An isoleucine near the C-terminus of the target, a bacterial cupin type-2 domain-containing protein, lay in a patch of hydrophobic strand residues bordered by polar side chains. A 63-residue minibinder covered this patch with two helices and a loop. All structures and binding effects described here came from computation, and none was measured.

Target sequence: MTETRQTAVPTIQIENDRVIVTEWKFPPGAETTWHTHEYDYVVVPQTSGKLLIESESGKNISDLTVGQSYTRPKGVKHNVINSNEYEFVFIEIELK

Starting binder sequence: MSEEEFSEENRIIFRAIMLALEARVEEGNYEKARRLLETFEKNPGMPAEARAALEEWRRRLER

In silico complex, binder last:
Amino acid sequence: MTETRQTAVPTIQIENDRVIVTEWKFPPGAETTWHTHEYDYVVVPQTSGKLLIESESGKNISDLTVGQSYTRPKGVKHNVINSNEYEFVFIEIELK
Amino acid sequence: MSEEEFSEENRIIFRAIMLALEARVEEGNYEKARRLLETFEKNPGMPAEARAALEEWRRRLER
Repeated sequence: MTETRQTAVPTIQIENDRVIVTEWKFPPGAETTWHTHEYDYVVVPQTSGKLLIESESGKNISDLTVGQSYTRPKGVKHNVINSNEYEFVFIEIELK
Repeated sequence: MSEEEFSEENRIIFRAIMLALEARVEEGNYEKARRLLETFEKNPGMPAEARAALEEWRRRLER
């Protein structure tokens, strides 16, 4: 029996000398796995809901709402988990 | 320091969205550009110049 989470599905939609635009689709329970961001980035929620964020400082619930974009600096290291019972989608815009 | 439009976060978000809109249109993906614009138009606290740019983009994408 497998107890590991599914991995969220990234699709790079645009990549040029200024930005990388990636669509992230999270099936219920899916995770990005641990990663470190190389660039400053902006998150644009396409779905409203809660994500569980695991970081070196612990865990927290991030409440994402369509229409409420936010930014994070490069160097953030975390794992992002869709704890909802539905698919969660956001757009990530990395600023080179 | 005053309550003027000093939100660096909003400036970064605005720049990112404008670059993504331009790139999607340049690749001919007008549907995805329109959806991104619609999502971003709900973002509260945007400075006045951002609102003008969003209105211009809305007209551009209504074809």

That isoleucine, target Ile93, met Ala16 and Ala20 of the binder's first helix, while the second helix rested against target Gln13 and Val44. Each step was made from, and compared with, the best design so far, called the working design.

In step 1, N43F made the binder a looser predicted partner. Asn43, in a binder loop, had formed a backbone-to-backbone hydrogen bond with target Gly67. The variant could not be placed reliably, so a mismatch between phenylalanine and this polar edge was only an inference.

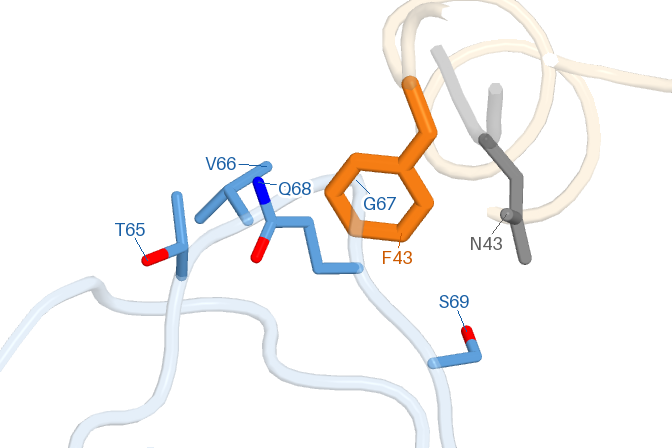
N43F overlaid on the earlier pose near target Gly67, Gln68 and Ser69, with the old side chain gray, the new one orange and target residues blue. In every panel, a dashed line is a polar contact in that particular model; only those that persist from model to model count as bonds in the text.

In step 2, A16K+L19F sharply reduced predicted affinity. Binder Ala16 had sat against target Val42, Ile93 and Leu95, and binder Leu19 against target Arg18 and Val19. No dependable structure emerged. Burying a lysine charge among hydrophobic residues was a plausible cause, though the substitutions were not separated.

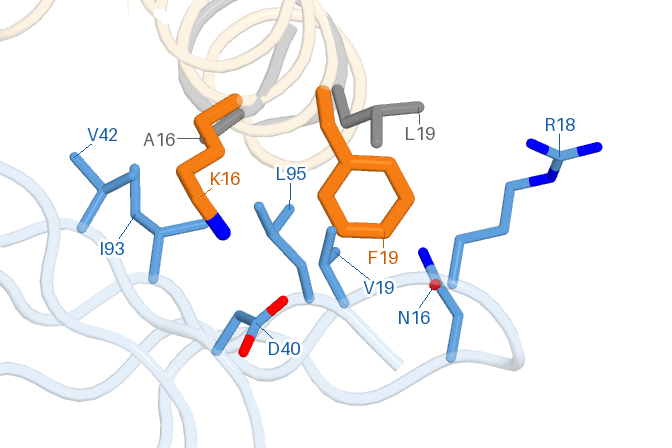
A16K+L19F overlaid on the earlier pose near target Arg18, Val19, Val42, Ile93 and Leu95.

Versus the working design, A16Q+E27D in step 3 was predicted to bind far worse. Binder Glu27 had only grazed target Gln13 and Ile14, so suspicion fell on the polar glutamine entering the hydrophobic patch. The pairing and an uncertain binding mode left this unconfirmed.

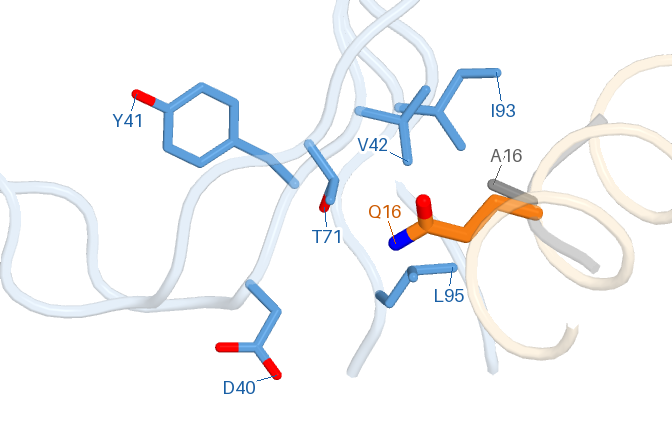
A16Q overlaid on the earlier pose near target Val42, Ile93 and Leu95.

In step 4, the modelled grip of the E27Y+L36M variant loosened. Binder Leu36, on the second helix, had leaned on target Val44, while position 27 lay at the rim. Without a trustworthy model of the complex, neither substitution could be blamed.

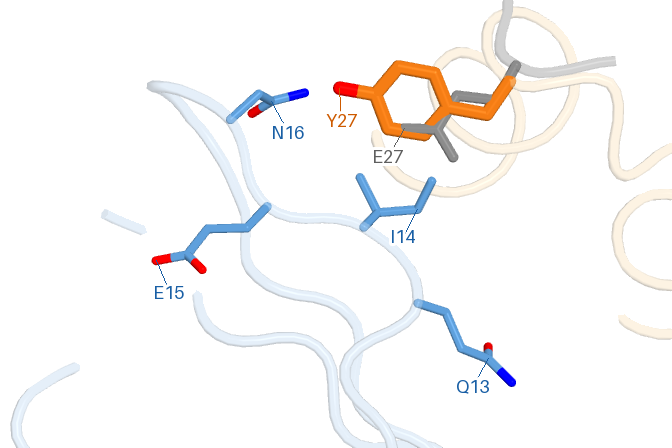
E27Y beside target Gln13, Ile14, Glu15 and Asn16.

With R15A+L36M in step 5, predicted binding held steady, and the starting design was retained. Alanine removed a positive charge near target Arg18 and made no lasting contact, while binder Met36 met target Ile93 in place of Val44. Unless the two effects cancelled, methionine was tolerated, which pointed to E27Y in the preceding loss.

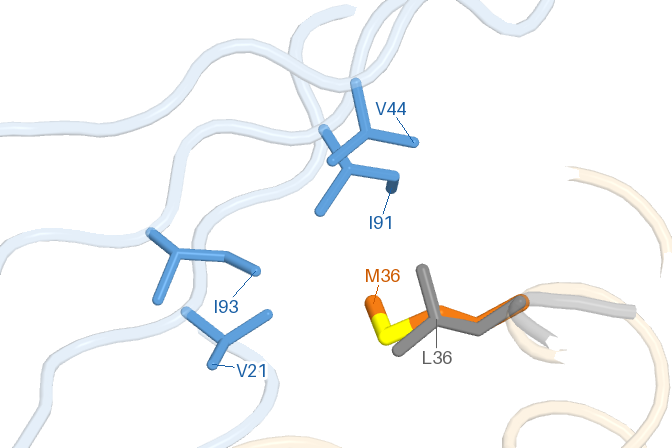
L36M beside target Val21, Val44, Ile91 and Ile93.

In step 6, R24Y far outperformed the working design in predicted binding and was carried forward. On the first helix, binder Arg24 had hydrogen-bonded to target Gln13 and touched Ile14. Tyrosine kept both interactions and also lay against Gln13. A rigid, uncharged ring probably covered this strand better than the flexible arginine.

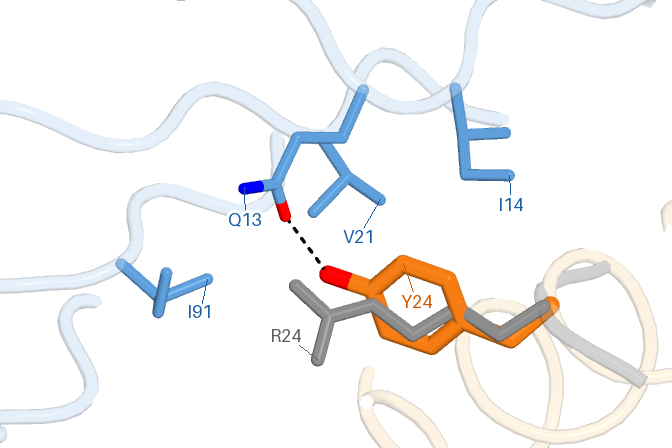
R24Y beside target Gln13, Ile14, Val21 and Ile91.

Introducing A20L in step 7 gave a much looser predicted partner. Binder Ala20 had lightly touched target Val21 and Ile93, and leucine pressed against both. Elsewhere, however, binder Ile12, Ala16 and Glu27 lost target Thr71, Leu95 and Ile14, respectively, suggesting that the extra bulk displaced the first helix.

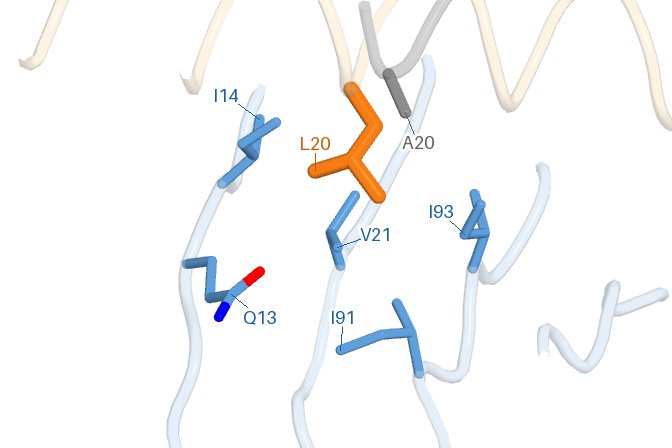
A20L beside target Val21, Ile91 and Ile93.

In step 8, Y24F was computed to be affinity-neutral, so tyrosine stayed. Phenylalanine gave up the hydrogen bond to target Gln13, still covered Gln13 and Ile14, and added Val21. The ring therefore seemed to matter more than its hydroxyl.

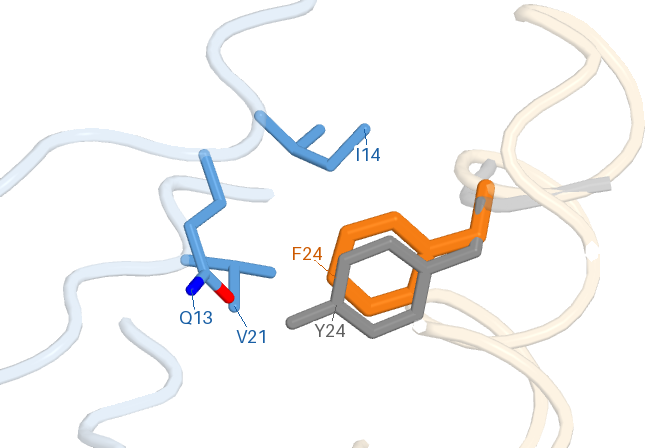
Y24F beside target Gln13, Ile14 and Val21.

In step 9, N29K+N43Q was predicted to bind better than the working design and replaced it. Binder Asn29 had no consistent partner, whereas Lys29 hydrogen-bonded to the backbone of target Gln13. Binder Asn43 had by then only brushed target Gly67; glutamine settled against Gln68 and Ser69 and hydrogen-bonded to the serine's backbone and side chain. Longer reach may have helped at both loop positions, but their shares were unresolved.

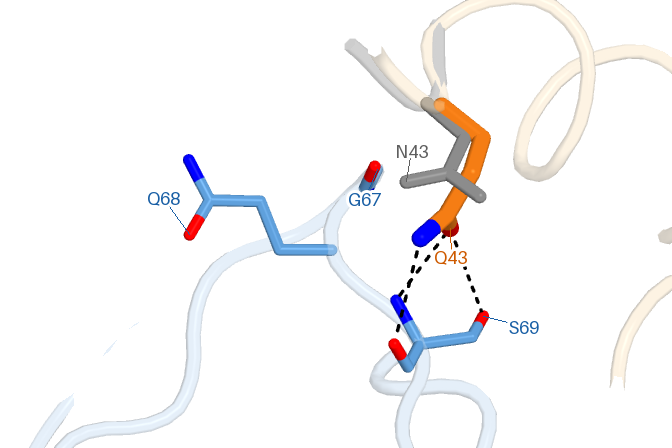
N43Q beside target Gly67, Gln68 and Ser69.

The predicted grip of the L19I variant, in step 10, neither tightened nor loosened, and leucine remained. Both isomers contacted target Arg18 and Val19, consistent with a position insensitive to side-chain branching.

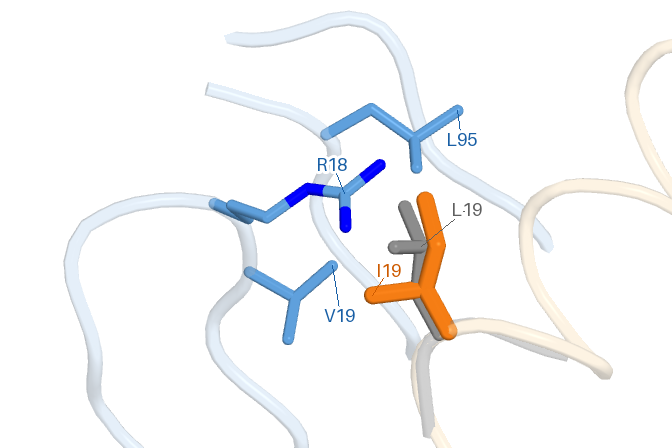
L19I beside target Arg18, Val19 and Leu95.

With A20W in step 11, predicted binding weakened greatly. Tryptophan reached target Val21 and Ile91 as well as Ile93, but binder Ile12 and Glu27 lost their packing, and binder Lys29 its hydrogen bond. As with leucine, a larger residue apparently gained local contact at the expense of the overall fit.

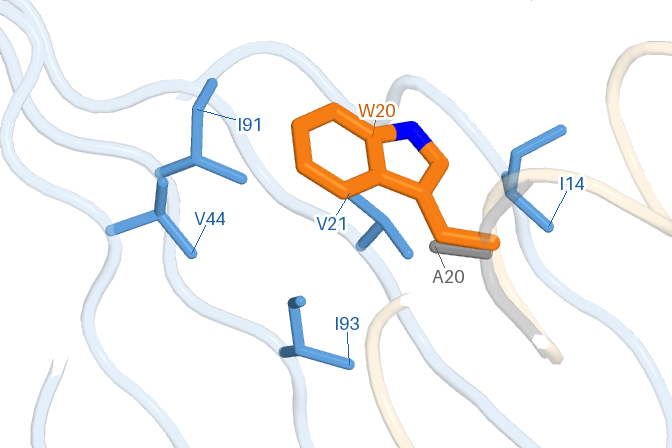
A20W beside target Val21, Ile91 and Ile93.

In step 12, L36F underperformed the working design in computed binding. Phenylalanine kept leucine's contact with target Val44 and added Ile91 and Ile93. These gains did not explain the decline, although a stiff ring may have fitted less comfortably than leucine or methionine.

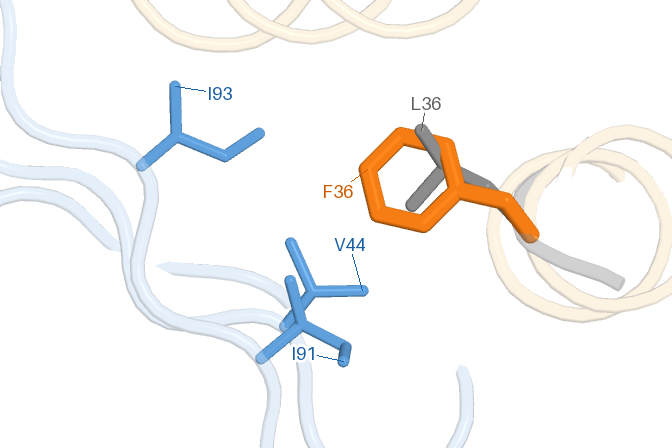
L36F beside target Val44, Ile91 and Ile93.

In step 13, I13S left the binder an essentially unchanged partner in the prediction and was not adopted. Binder Ile13, on the first helix, had covered target Val42, Ser69 and Tyr70, whereas serine only skimmed that surface. Binder Phe40 gained contact with target Ser69, possibly compensating.

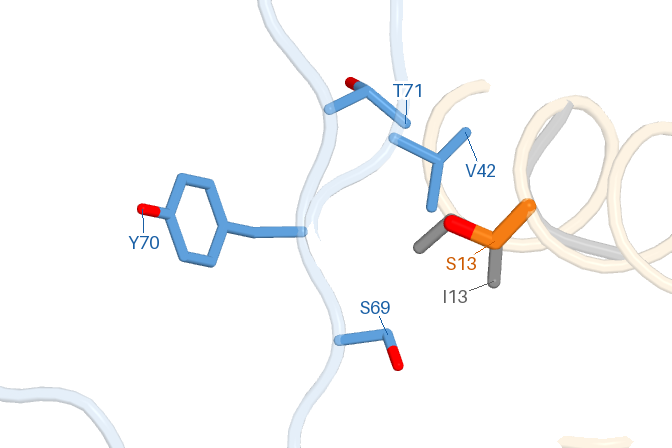
I13S beside target Val42, Ser69, Tyr70 and Thr71.

In step 14, I13M+F40D was predicted to reduce affinity. Binder Met13 retained target Val42 and Ser69 but lost Tyr70. On the second helix, binder Asp40 hydrogen-bonded to target Ser69, which phenylalanine had hardly reached. Because position 13 had tolerated serine, exchanging a ring for a charge at position 40 was the likelier cause, though it was not tested alone.

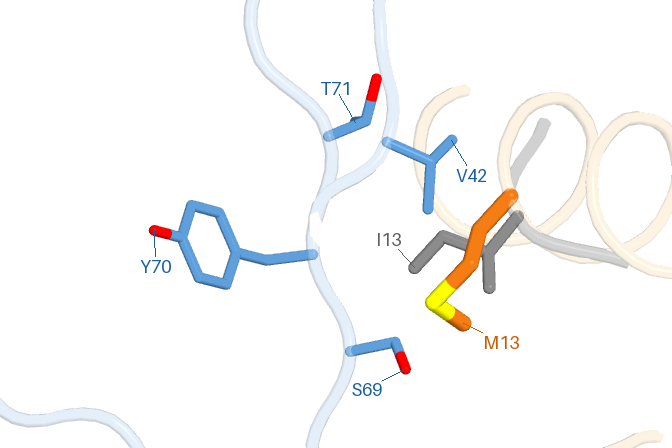
I13M beside target Val42, Ser69, Tyr70 and Thr71.

Versus the working design, A16M in step 15 was expected to bind about equally well, and alanine was kept. Methionine preserved the contacts with target Val42, Ile93 and Leu95 and added Tyr41 and Glu94, while binder Leu19 lost target Arg18. This tolerance suggested that any penalty from lysine or glutamine here arose from polarity more than size.

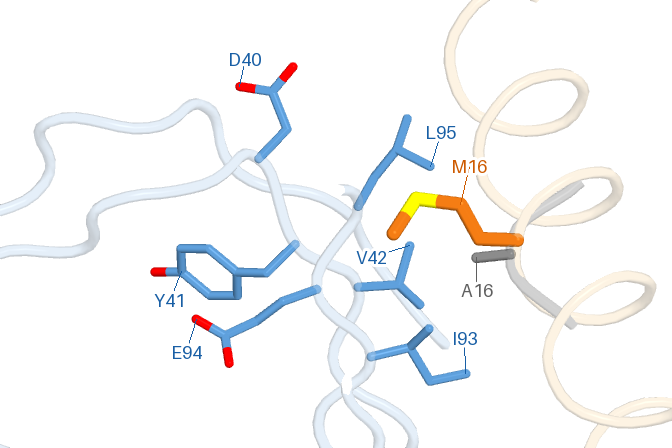
A16M beside target Tyr41, Val42, Ile93, Glu94 and Leu95.

In step 16, the modelled grip of the I12K+K32N variant stayed about the same, and the pair was set aside. Binder Lys12 maintained isoleucine's contact with target Thr71, reached Leu95 and formed a salt bridge with target Asp40. Binder Asn32 largely surrendered lysine's contact with target Gln13. The effects may have offset each other, or both may have been small.

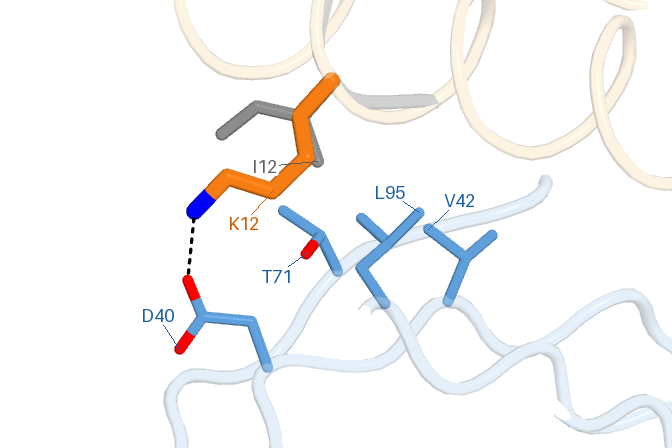
I12K beside target Asp40, Val42, Thr71 and Leu95.

With F40Y in step 17, predicted binding improved, and the substitution joined the working design. Binder Phe40 had made only glancing contact with target Ser69, and tyrosine had no persistent target partner. Binder Glu9 gained a hydrogen bond to the backbone of target Thr71, but the local contacts did not explain the improvement.

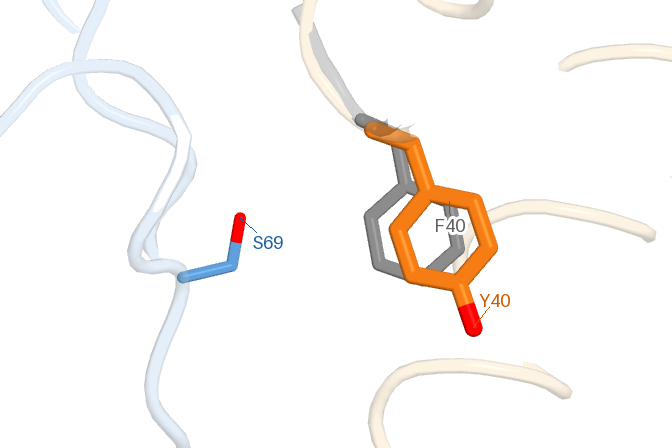
F40Y beside target Ser69.

In step 18, I17V paralleled the working design in predicted binding and was not retained. Both residues, on the first helix, sat at the fringe of target Val44 and Ile93, so one carbon fewer probably cost little. Shifts along the second helix, including new hydrogen bonds from binder Arg35 to target Gln46, brought no net benefit.

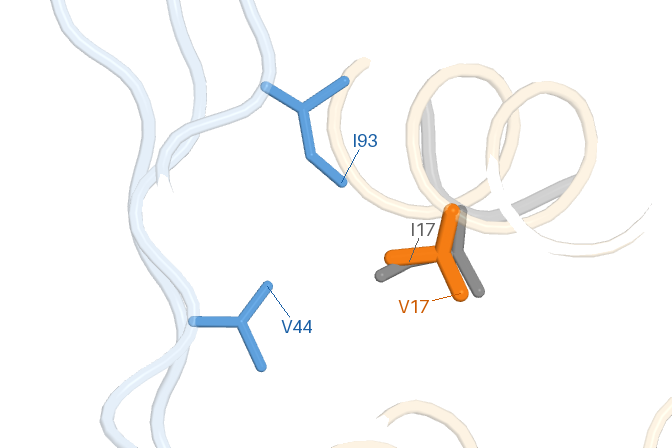
I17V beside target Val44 and Ile93.

Introducing L19Y in step 19 gave a partner of similar predicted strength, so leucine again remained. Binder Leu19 had by then contacted only target Val19, and tyrosine added Arg18 and Leu95. The position apparently accepted a ring without rewarding it, which further implicated A16K in step 2.

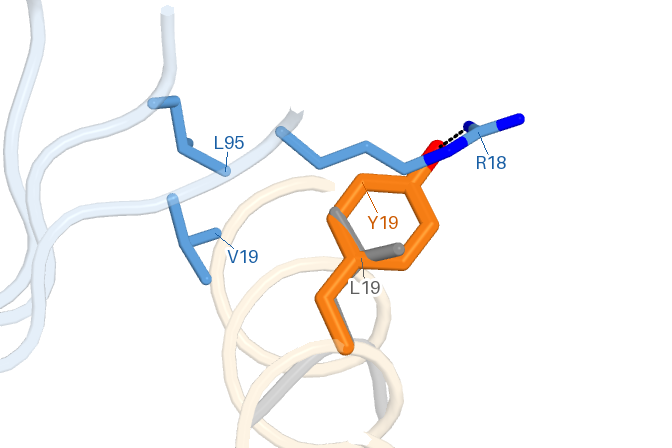
L19Y beside target Arg18, Val19 and Leu95.

The best design overall carried R24Y+N29K+F40Y+N43Q. It was predicted to bind far better than the starting design, and its interface was modelled with confidence.

Final binder sequence: MSEEEFSEENRIIFRAIMLALEAYVEEGKYEKARRLLETYEKQPGMPAEARAALEEWRRRLER

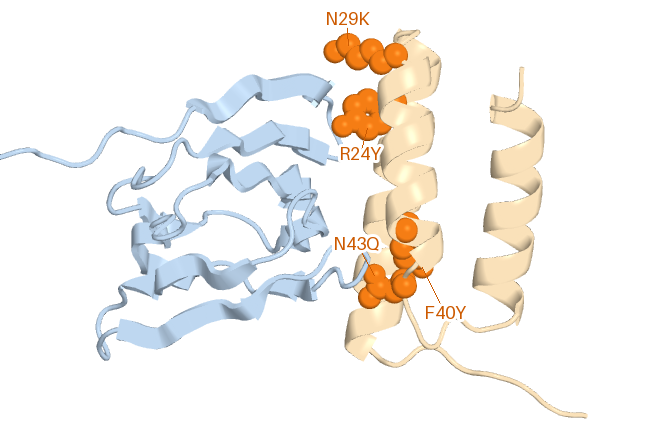
The final complex, with the target pale blue, the binder pale orange and the side chains of R24Y+N29K+F40Y+N43Q as orange spheres.

Taken together, the predictions favored a closely seated hydrophobic center: a small alanine at binder position 20 over target Ile93, alanine or methionine at 16 against target Val42, Ile93 and Leu95, and leucine or perhaps methionine at 36 near target Val44. Around it they favored an aromatic ring at binder position 24 over target Gln13 and Ile14, tyrosine at 40, and the long polar pair of binder Lys29 and Gln43, which reached the target backbone at Gln13 and Ser69. Binder positions 13, 17 and 19 were more permissive. The predictions disfavored bulk at 20, phenylalanine at 36 or 43 and, less certainly, charged or polar residues at 16, tyrosine at 27 and aspartate at 40.